# Design review: a helical minibinder against a secreted bacterial protein

The target was a secreted bacterial protein, or possibly one domain of it. Its site spanned several strands and loops, with a mixture of hydrophobic, polar and charged side chains.

Target sequence: MKHTALIALTLGLLAPLAAHAAQDLPTLYQAFEEAGNSTLSMEELNQTVTFTAVALGVSSNMAGEPLIEAGDDQGNVLARLTSDDEQQAAKLGALEEGAVFTASCTLQFSSGTDYLSFGDCTIK

Starting binder, 63 residues: DEEEERYRREAREYLEYLARKLAAGGPASVSPSERRRFRKFYKFFKQFSGLERSARTIARLLR

Predicted starting complex, target first:
């Protein structure tokens, strides 16, 4: 009986997990909202993030660059995704509205927006 | 209705962010991805009244 109690306590010390190693987009968006709609203080800023999301259609930014709006399964746009790689940009643009997809992207700085900005996206 | 003003504000915030990084850590503190994004929008930053000087200064420092 003494071994069981000690083993249980020991096992409790071995379960730390790194936050945000792989996430869904709504969880990352919640962190953004909690930071005041700014990525300035987010650990993910300028890091590659892998996430799942729903494709919500093609749009463009102020430079006329095509982008994919991504969000949750309720149709809420949570992020805008771009890639400078021609092949990856074509894959993003080929996503059907409503398709669930996984991407690895670099989280970019943004402040005061209703969406996250991701660049250098690759579709998995 | 105020989409252009929103873009101007976003551009200002981004340029201020880059300026703070450059002041604190110099050109090495700005990532390759950040440099590509800046170059992509450079001519559009110059179109916004009040942002051209800031954009040109950042461009000079990132060369």
């Amino acid at each position: 009986m003494k071994h069981t109690a000690l083993i249980a306590l020991t096992l409790g010390l071995l379960a730390p997990l790194a936050a945000h190693a792989a996430q869904d987009l709504p969880t990352l968006y919640q962190a953004f909202e909690e930071a005041g709609n700014s990525t300035l203080s987010m650990e993910e800023l300028n890091q590659t993030v892998t996430f799942t999301a729903v494709a919500l259609g093609v749009s463009s930014n102020m430079a006329g660059e095509p982008l994919i709006e991504a969000g949750d399964d309720q149709g809420n746009v949570l992020a805008r995704l771009t890639s400078d790689d021609e092949q990856q940009a074509a894959k993003l643009g080929a996503l059907e509205e409503g398709a669930v997809f996984t991407a690895s992207c670099t989280l970019q700085f943004s402040s005061g927006t209703d969406y996250l900005s991701f660049g250098d996206c690759t579709i998995k | 209705d105020e989409e252009e003003e929103r873009y101007r504000r976003e551009a200002r915030e981004y340029l201020e962010y880059l300026a703070r990084k450059l002041a604190a850590g110099g050109p090495a503190s700005v990532s390759p991805s950040e440099r590509r994004r800046f170059r992509k929008f450079y001519k559009f930053f110059k179109q916004f009244s009040g942002l051209e000087r800031s954009a040109r200064t950042i461009a000079r420092l990132l060369r």

The binder met this site with its first two helices. All structures and outcomes here were computed rather than measured, and each effect rests on a model's assessment of a predicted interface.

## Step 1: E13Y and Y17L

E13Y and Y17L, both in helix 1, produced far weaker predicted binding than the starting design. The binder's Tyr17 had rested against target Leu40, Leu45 and Phe109 while hydrogen-bonding to Asn46, and its Glu13 had met target Ser111. Leucine lacks tyrosine's reach and hydroxyl, a plausible cost, but the variant could not be placed reliably and neither substitution was isolated.

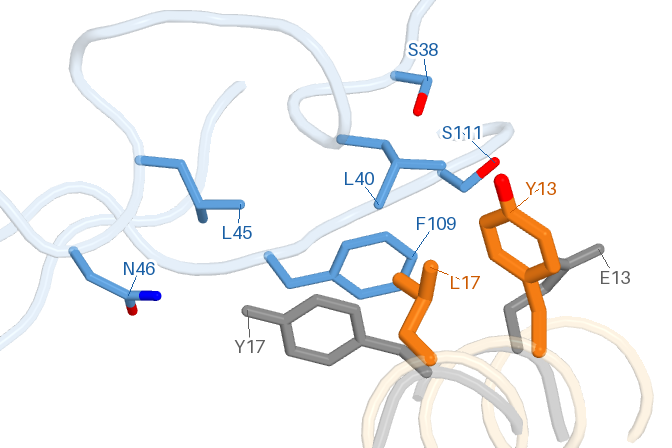
Y17L and E13Y overlaid on the earlier pose, with old side chains gray, new ones orange, and target residues including Leu40, Leu45, Asn46, Phe109 and Ser111 blue. In every panel, a dashed line is a polar contact in that particular model; only those that persist from model to model count as bonds in the text.

## Step 2: Y14K and F44V

For the binder carrying Y14K and F44V, modelled association was strongly disfavored relative to the start. Binder Tyr14 in helix 1 had grazed target Phe109, and binder Phe44 in helix 2 had covered target Ala63. No dependable pose emerged. A charge beside an aromatic ring, or reduced hydrophobic cover, could have been responsible.

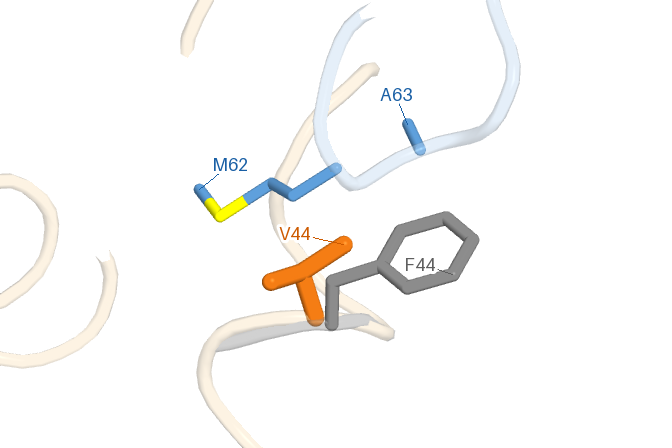
F44V overlaid on the earlier pose, beside target Met62 and Ala63.

## Step 3: Y17V, R36Y and F44V

With Y17V, R36Y and F44V in place, the binder was predicted to underperform the start by a wide margin. Its Arg36, in helix 2, had formed salt bridges with target Asp84 and Asp120, which neutral tyrosine cannot do. The valines also replaced rings that had covered hydrophobic target surface. Any of these losses might explain why the model found no convincing placement.

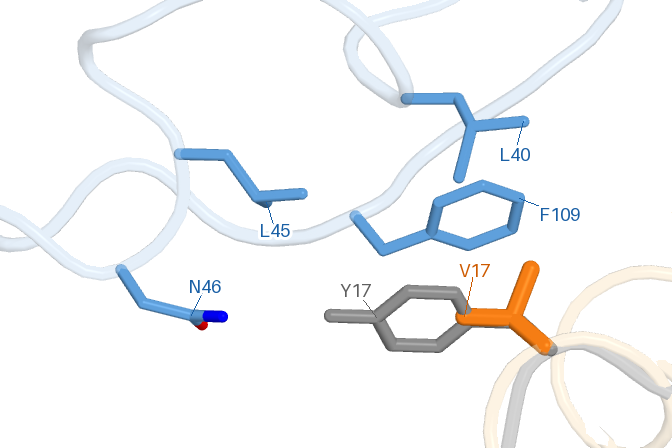
Y17V on the earlier pose, among target Leu40, Leu45, Asn46 and Phe109.

## Step 4: Y17F, S33K and K40M

Under Y17F, S33K and K40M, computed affinity moved sharply downward. Phenylalanine kept the ring at binder position 17 but had no hydroxyl to offer target Asn46. In helix 2, Ser33 had hydrogen-bonded to target Asp120, and Lys40 had paired with target Glu65 and Asp84, a role closed to uncharged methionine. The new pose was uncertain, and these polar changes could not be weighed separately.

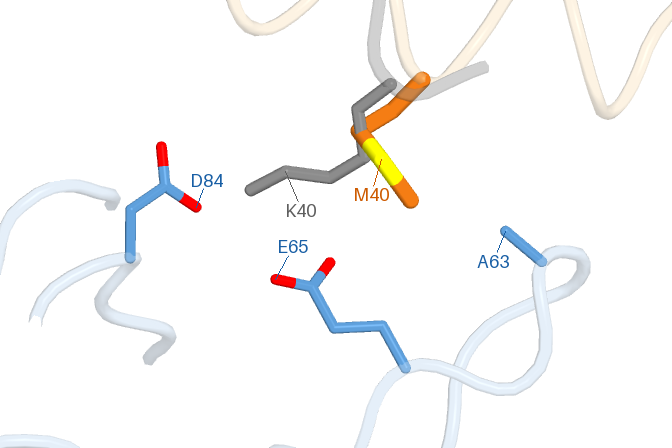
K40M on the earlier pose, near target Ala63, Glu65 and Asp84.

## Step 5: E13D and E34R

E13D with E34R produced much weaker modelled binding. Binder Glu34 in helix 2 had lain against target Asn46 and hydrogen-bonded to it. Arginine is longer and donates hydrogen bonds where glutamate accepts them, while the shorter aspartate might not have reached target Ser111. Without a trustworthy pose, both explanations remained tentative.

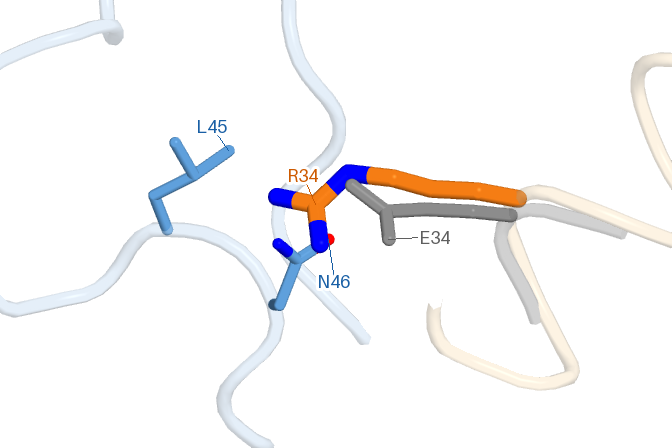
E34R on the earlier pose, beside target Leu45 and Asn46.

## Step 6: Y17I and F41W

For the binder carrying Y17I and F41W, predicted association was heavily disfavored. Its Phe41, in helix 2, had sat against target Asn61, Met62 and Ala63. Tryptophan may have been too bulky there, or branched isoleucine a poor substitute for the ring spanning the target's leucines and Phe109. The model settled on no clear arrangement.

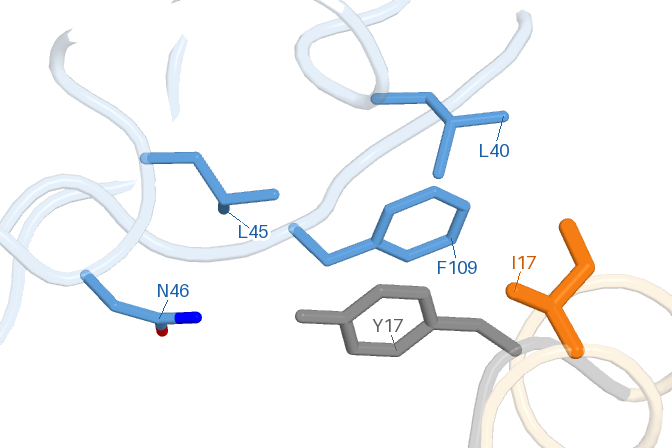
Y17I on the earlier pose, facing target Leu40, Leu45, Asn46 and Phe109.

## Step 7: Y14W, E34Y and F48N

With Y14W, E34Y and F48N in place, the binder fell far short of the start in the prediction. Larger aromatics replaced the residues beside target Phe109 and Asn46 and may have crowded them. The binder's loop residue Phe48 had no lasting target contact, so its replacement might have acted through the fold. The complex was too uncertain to tell.

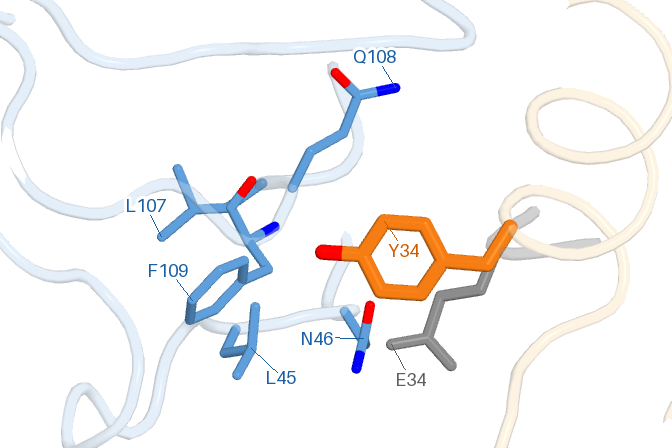
E34Y on the earlier pose, near target Leu45, Asn46, Gln108 and Phe109.

## Step 8: K43R

Under K43R, predicted affinity hardly moved, and the substitution was not kept. Neither lysine nor arginine at this helix 2 position engaged the target consistently, and the charge was conserved. Binder Glu34 lost its packing against target Asn46 at no evident cost.

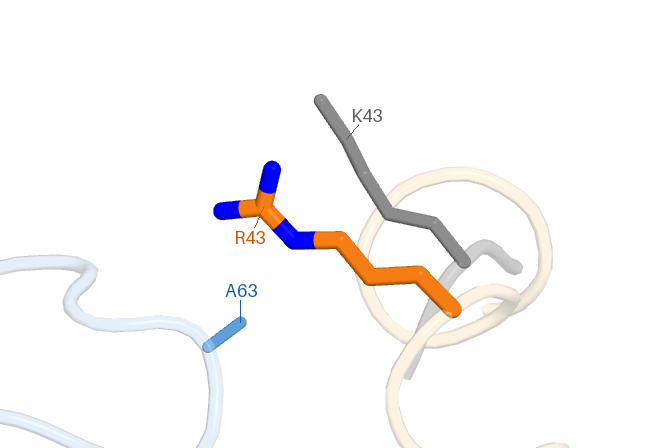
K43R, shown with target Ala63.

## Step 9: Y14F and R36E

Y14F and R36E together produced weaker predicted binding. Binder Phe14 settled against target Phe109, which tyrosine had only brushed. Binder Glu36, however, gave up the salt bridges to target Asp84 and Asp120 and put a negative charge near Asp84. That reversal looked the likelier cause.

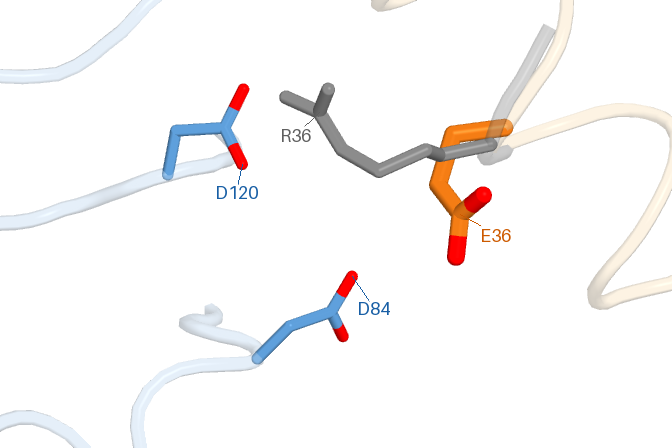
R36E beside target Asp84 and Asp120.

## Step 10: E13R, Y17Q and R37F

For the binder carrying E13R, Y17Q and R37F, computed association was strongly disfavored. Its Arg37, in helix 2, had lain along target Gln108 and hydrogen-bonded to the backbone of Phe109, a bond that a phenylalanine side chain cannot make. Glutamine offered the target's hydrophobic patch a polar group, and arginine reversed the charge beside target Ser111. No reliable pose distinguished these effects.

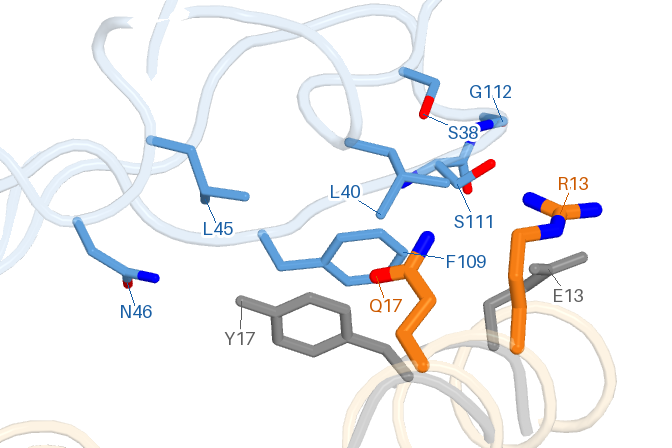
Y17Q and E13R on the earlier pose, near target Leu40, Leu45, Asn46, Phe109 and Ser111.

## Step 11: Y14I and S33Y

With Y14I and S33Y in place, the binder greatly underperformed the start in the model. Its Tyr33 traded serine's hydrogen bond to target Asp120 for one to Gln108, and lay against Thr106, Gln108 and Asp120. Binder Ile14 only skimmed target Met62 and Phe109, while binder Lys40 lost its packing against target Glu65. The added contacts thus brought no net benefit, perhaps because the bulky ring disturbed helix 2 or because position 14 lost its own ring.

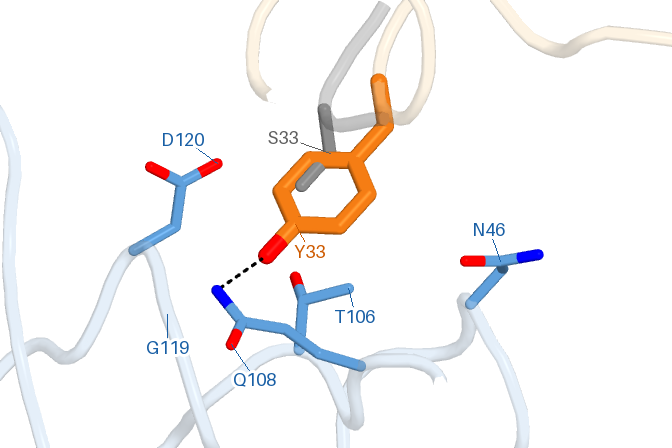
S33Y among target Asn46, Thr106, Gln108 and Asp120.

## Step 12: R36E and A59R

Under R36E and A59R, expected affinity moved downward. Binder Glu36 again sat near target Asp84, with like charges replacing the salt bridges, while position 59 in helix 3 had no regular target contact before or after. Together with step 9, this pointed to a preference for positive charge at binder position 36.

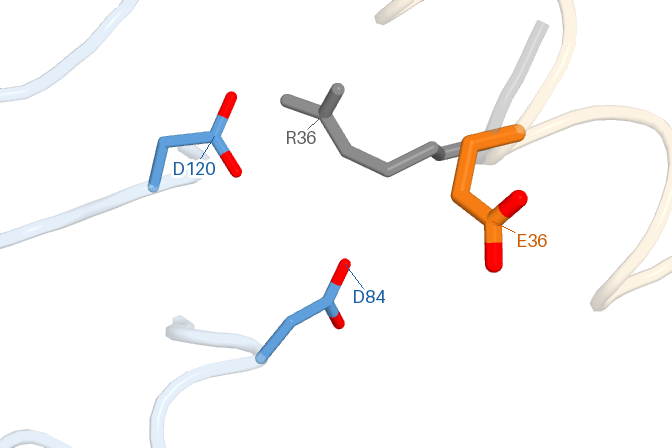
R36E, shown with target Asp84 and Asp120.

## Step 13: R9T, R37A and F41Y

R9T, R37A and F41Y produced weaker computed binding. Binder Ala37 lost the bond to the backbone of target Phe109 and scarcely reached Gln108, and binder Ser33 lost its bond to target Asp120. In helix 1, Thr9 gave up a faint contact with target Gly112. Binder Tyr41 stayed against target Ala63 and gained hydrogen bonds to Asn61 and Glu65, which apparently did not compensate.

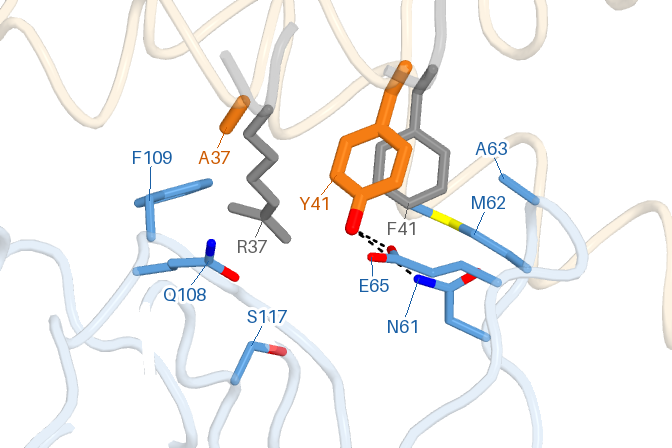
F41Y and R37A with target Asn61, Ala63, Glu65, Gln108 and Phe109.

## Step 14: Y14F

For the binder carrying Y14F alone, predicted association was favored over the start, making this the best design so far. Both rings made only light contact with target Phe109, so the contacts did not explain the gain, although shedding a hydroxyl may suit that nonpolar neighbor. The result also implicated R36E in step 9, where it had masked a useful substitution.

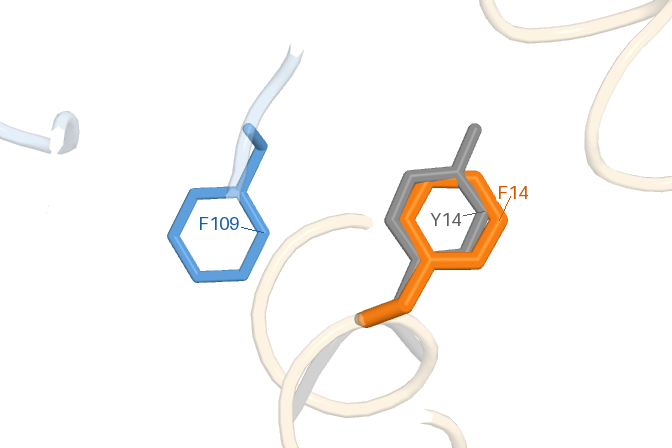
Y14F beside target Phe109.

## Step 15: E34A and F41V

With E34A and F41V added to the Y14F design, the binder was predicted to underperform it severely. Alanine could not reproduce binder Glu34's hydrogen bond to target Asn46, and valine offered less surface than binder Phe41 had presented to target Asn61 and Ala63. Either truncation could have left the placement unresolved.

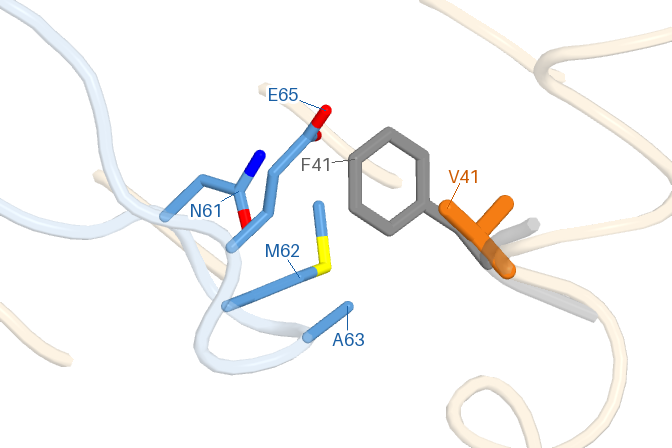
F41V on the earlier pose, near target Asn61, Met62, Ala63 and Glu65.

## Step 16: E10K

Under E10K, modelled affinity dropped steeply. Binder Glu10 in helix 1 had touched target Thr113 and hydrogen-bonded to Tyr115. This substitution alone left the model without a credible pose, suggesting that the position needed a hydrogen-bond acceptor, could not tolerate positive charge, or both.

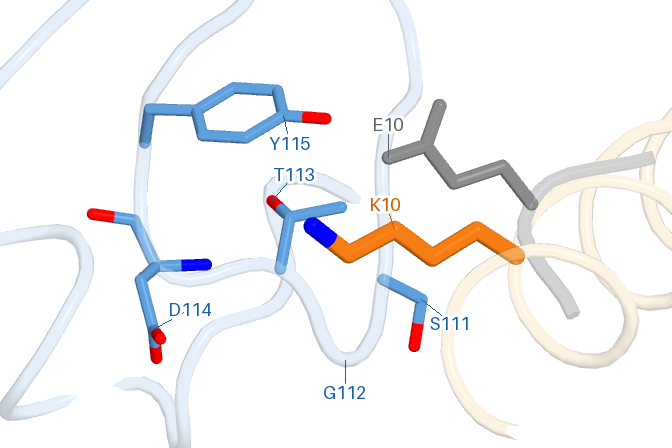
E10K on the earlier pose, beside the target loop from Ser111 to Tyr115.

## Step 17: Y7W and F45R

Y7W and F45R produced tighter predicted binding, and both joined Y14F in the best design so far. In helix 1, Tyr7 had reached only target Met62, whereas Trp7 spread across Asn61, Met62 and Ala63. Position 45 in helix 2 had no persistent target contact either way, so the larger ring was the likelier contributor, though it was not tested alone.

Elsewhere, binder Glu3 gained a salt bridge to target Arg80, binder Glu4 met target Met62, and binder Glu10 shifted its packing from target Thr113 to Tyr115. The binder's Glu13 and Phe41 eased away from target Ser111 and Asn61, respectively.

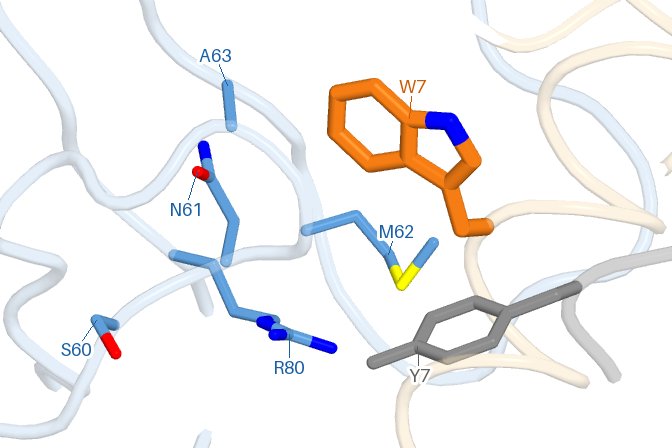
Y7W with target Ser60, Asn61, Met62, Ala63 and Arg80.

## Step 18: E3A, F44M and Q47E

For the binder carrying E3A, F44M and Q47E, computed association was disfavored relative to the best design so far. Binder Ala3 lost the salt bridge to target Arg80 and the contact with Asn61, merely grazing Met62. Binder Met44 still covered target Met62 and Ala63, while Glu47 in helix 2 lost a slight touch on target Met62. The missing salt bridge was the most visible explanation, but the other substitutions may have contributed.

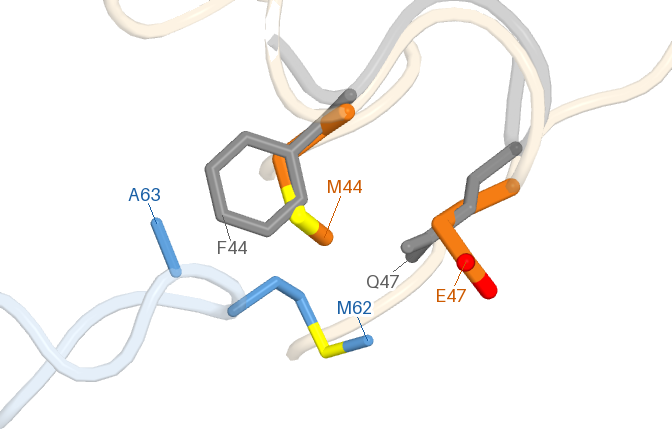
F44M and Q47E near target Met62 and Ala63.

## Step 19: E13S, S31T and R63Q

With E13S, S31T and R63Q in place, the binder was predicted to outperform the best design so far, and all three were kept. Its loop residue Thr31 nestled against target Asn46, which serine had only brushed, so the added methyl group may have helped. Binder position 13 remained in light contact with target Phe109 and Ser111, and the binder's terminal residue 63 still made no stable contact. No variant separated their effects.

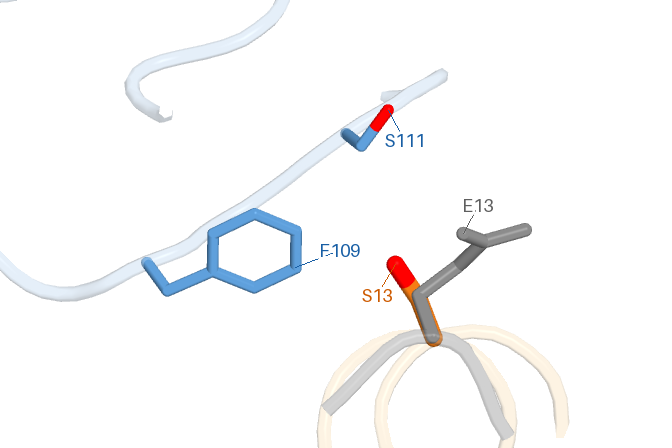
E13S beside target Phe109 and Ser111.

## The resulting design

The best design overall came from step 19. It carried Y7W, E13S, Y14F, S31T, F45R and R63Q, and was predicted to bind far better than the start, with a confidently modelled interface.

Final sequence: DEEEERWRREARSFLEYLARKLAAGGPASVTPSERRRFRKFYKFRKQFSGLERSARTIARLLQ

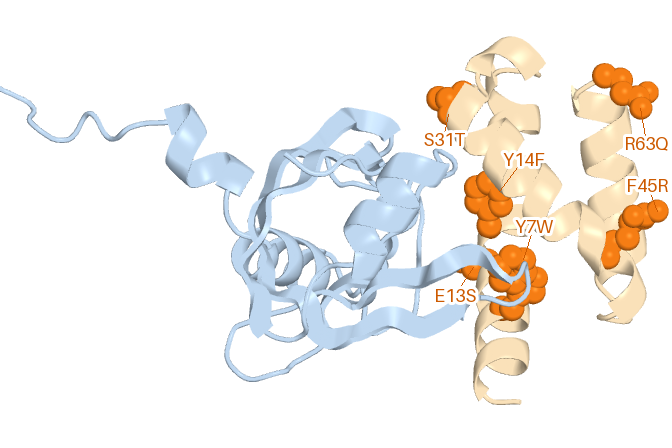
The whole final complex, with the target pale blue, the binder pale orange and side chains that differ from the start as orange spheres.

## What this target wants from a binder

The predictions favored aromatic cover over two hydrophobic patches. Binder Tyr17 spanned target Leu40, Leu45 and Phe109 and bonded to Asn46, with binder Phe14 alongside. The binder's Trp7 and Phe44 covered target Met62 and Ala63. Every variant that replaced binder Tyr17 fared far worse, though each carried other substitutions. Binder Phe41 was retained, but was no longer a main contact.

Around these patches, the favored designs matched the target's polar groups. The binder's Arg36 and Lys40 faced the acidic cluster of target Glu65, Asp84 and Asp120, while its Glu3 paired with target Arg80. Hydrogen bonds joined binder Glu10, Ser33, Glu34 and Arg37 to target Tyr115, Asp120, Asn46 and the Phe109 backbone, respectively, and binder Thr31 added packing at target Asn46.

The preferences for Glu10 and Phe14 on the binder rested on single substitutions, while the rest were inferred from combinations. Within that limit, the predictions argued against lysine at binder position 10, an acid at 36, bulk at 33 or 34, stripping the side chains at 3 or 37, and trading the interface rings for small aliphatic residues.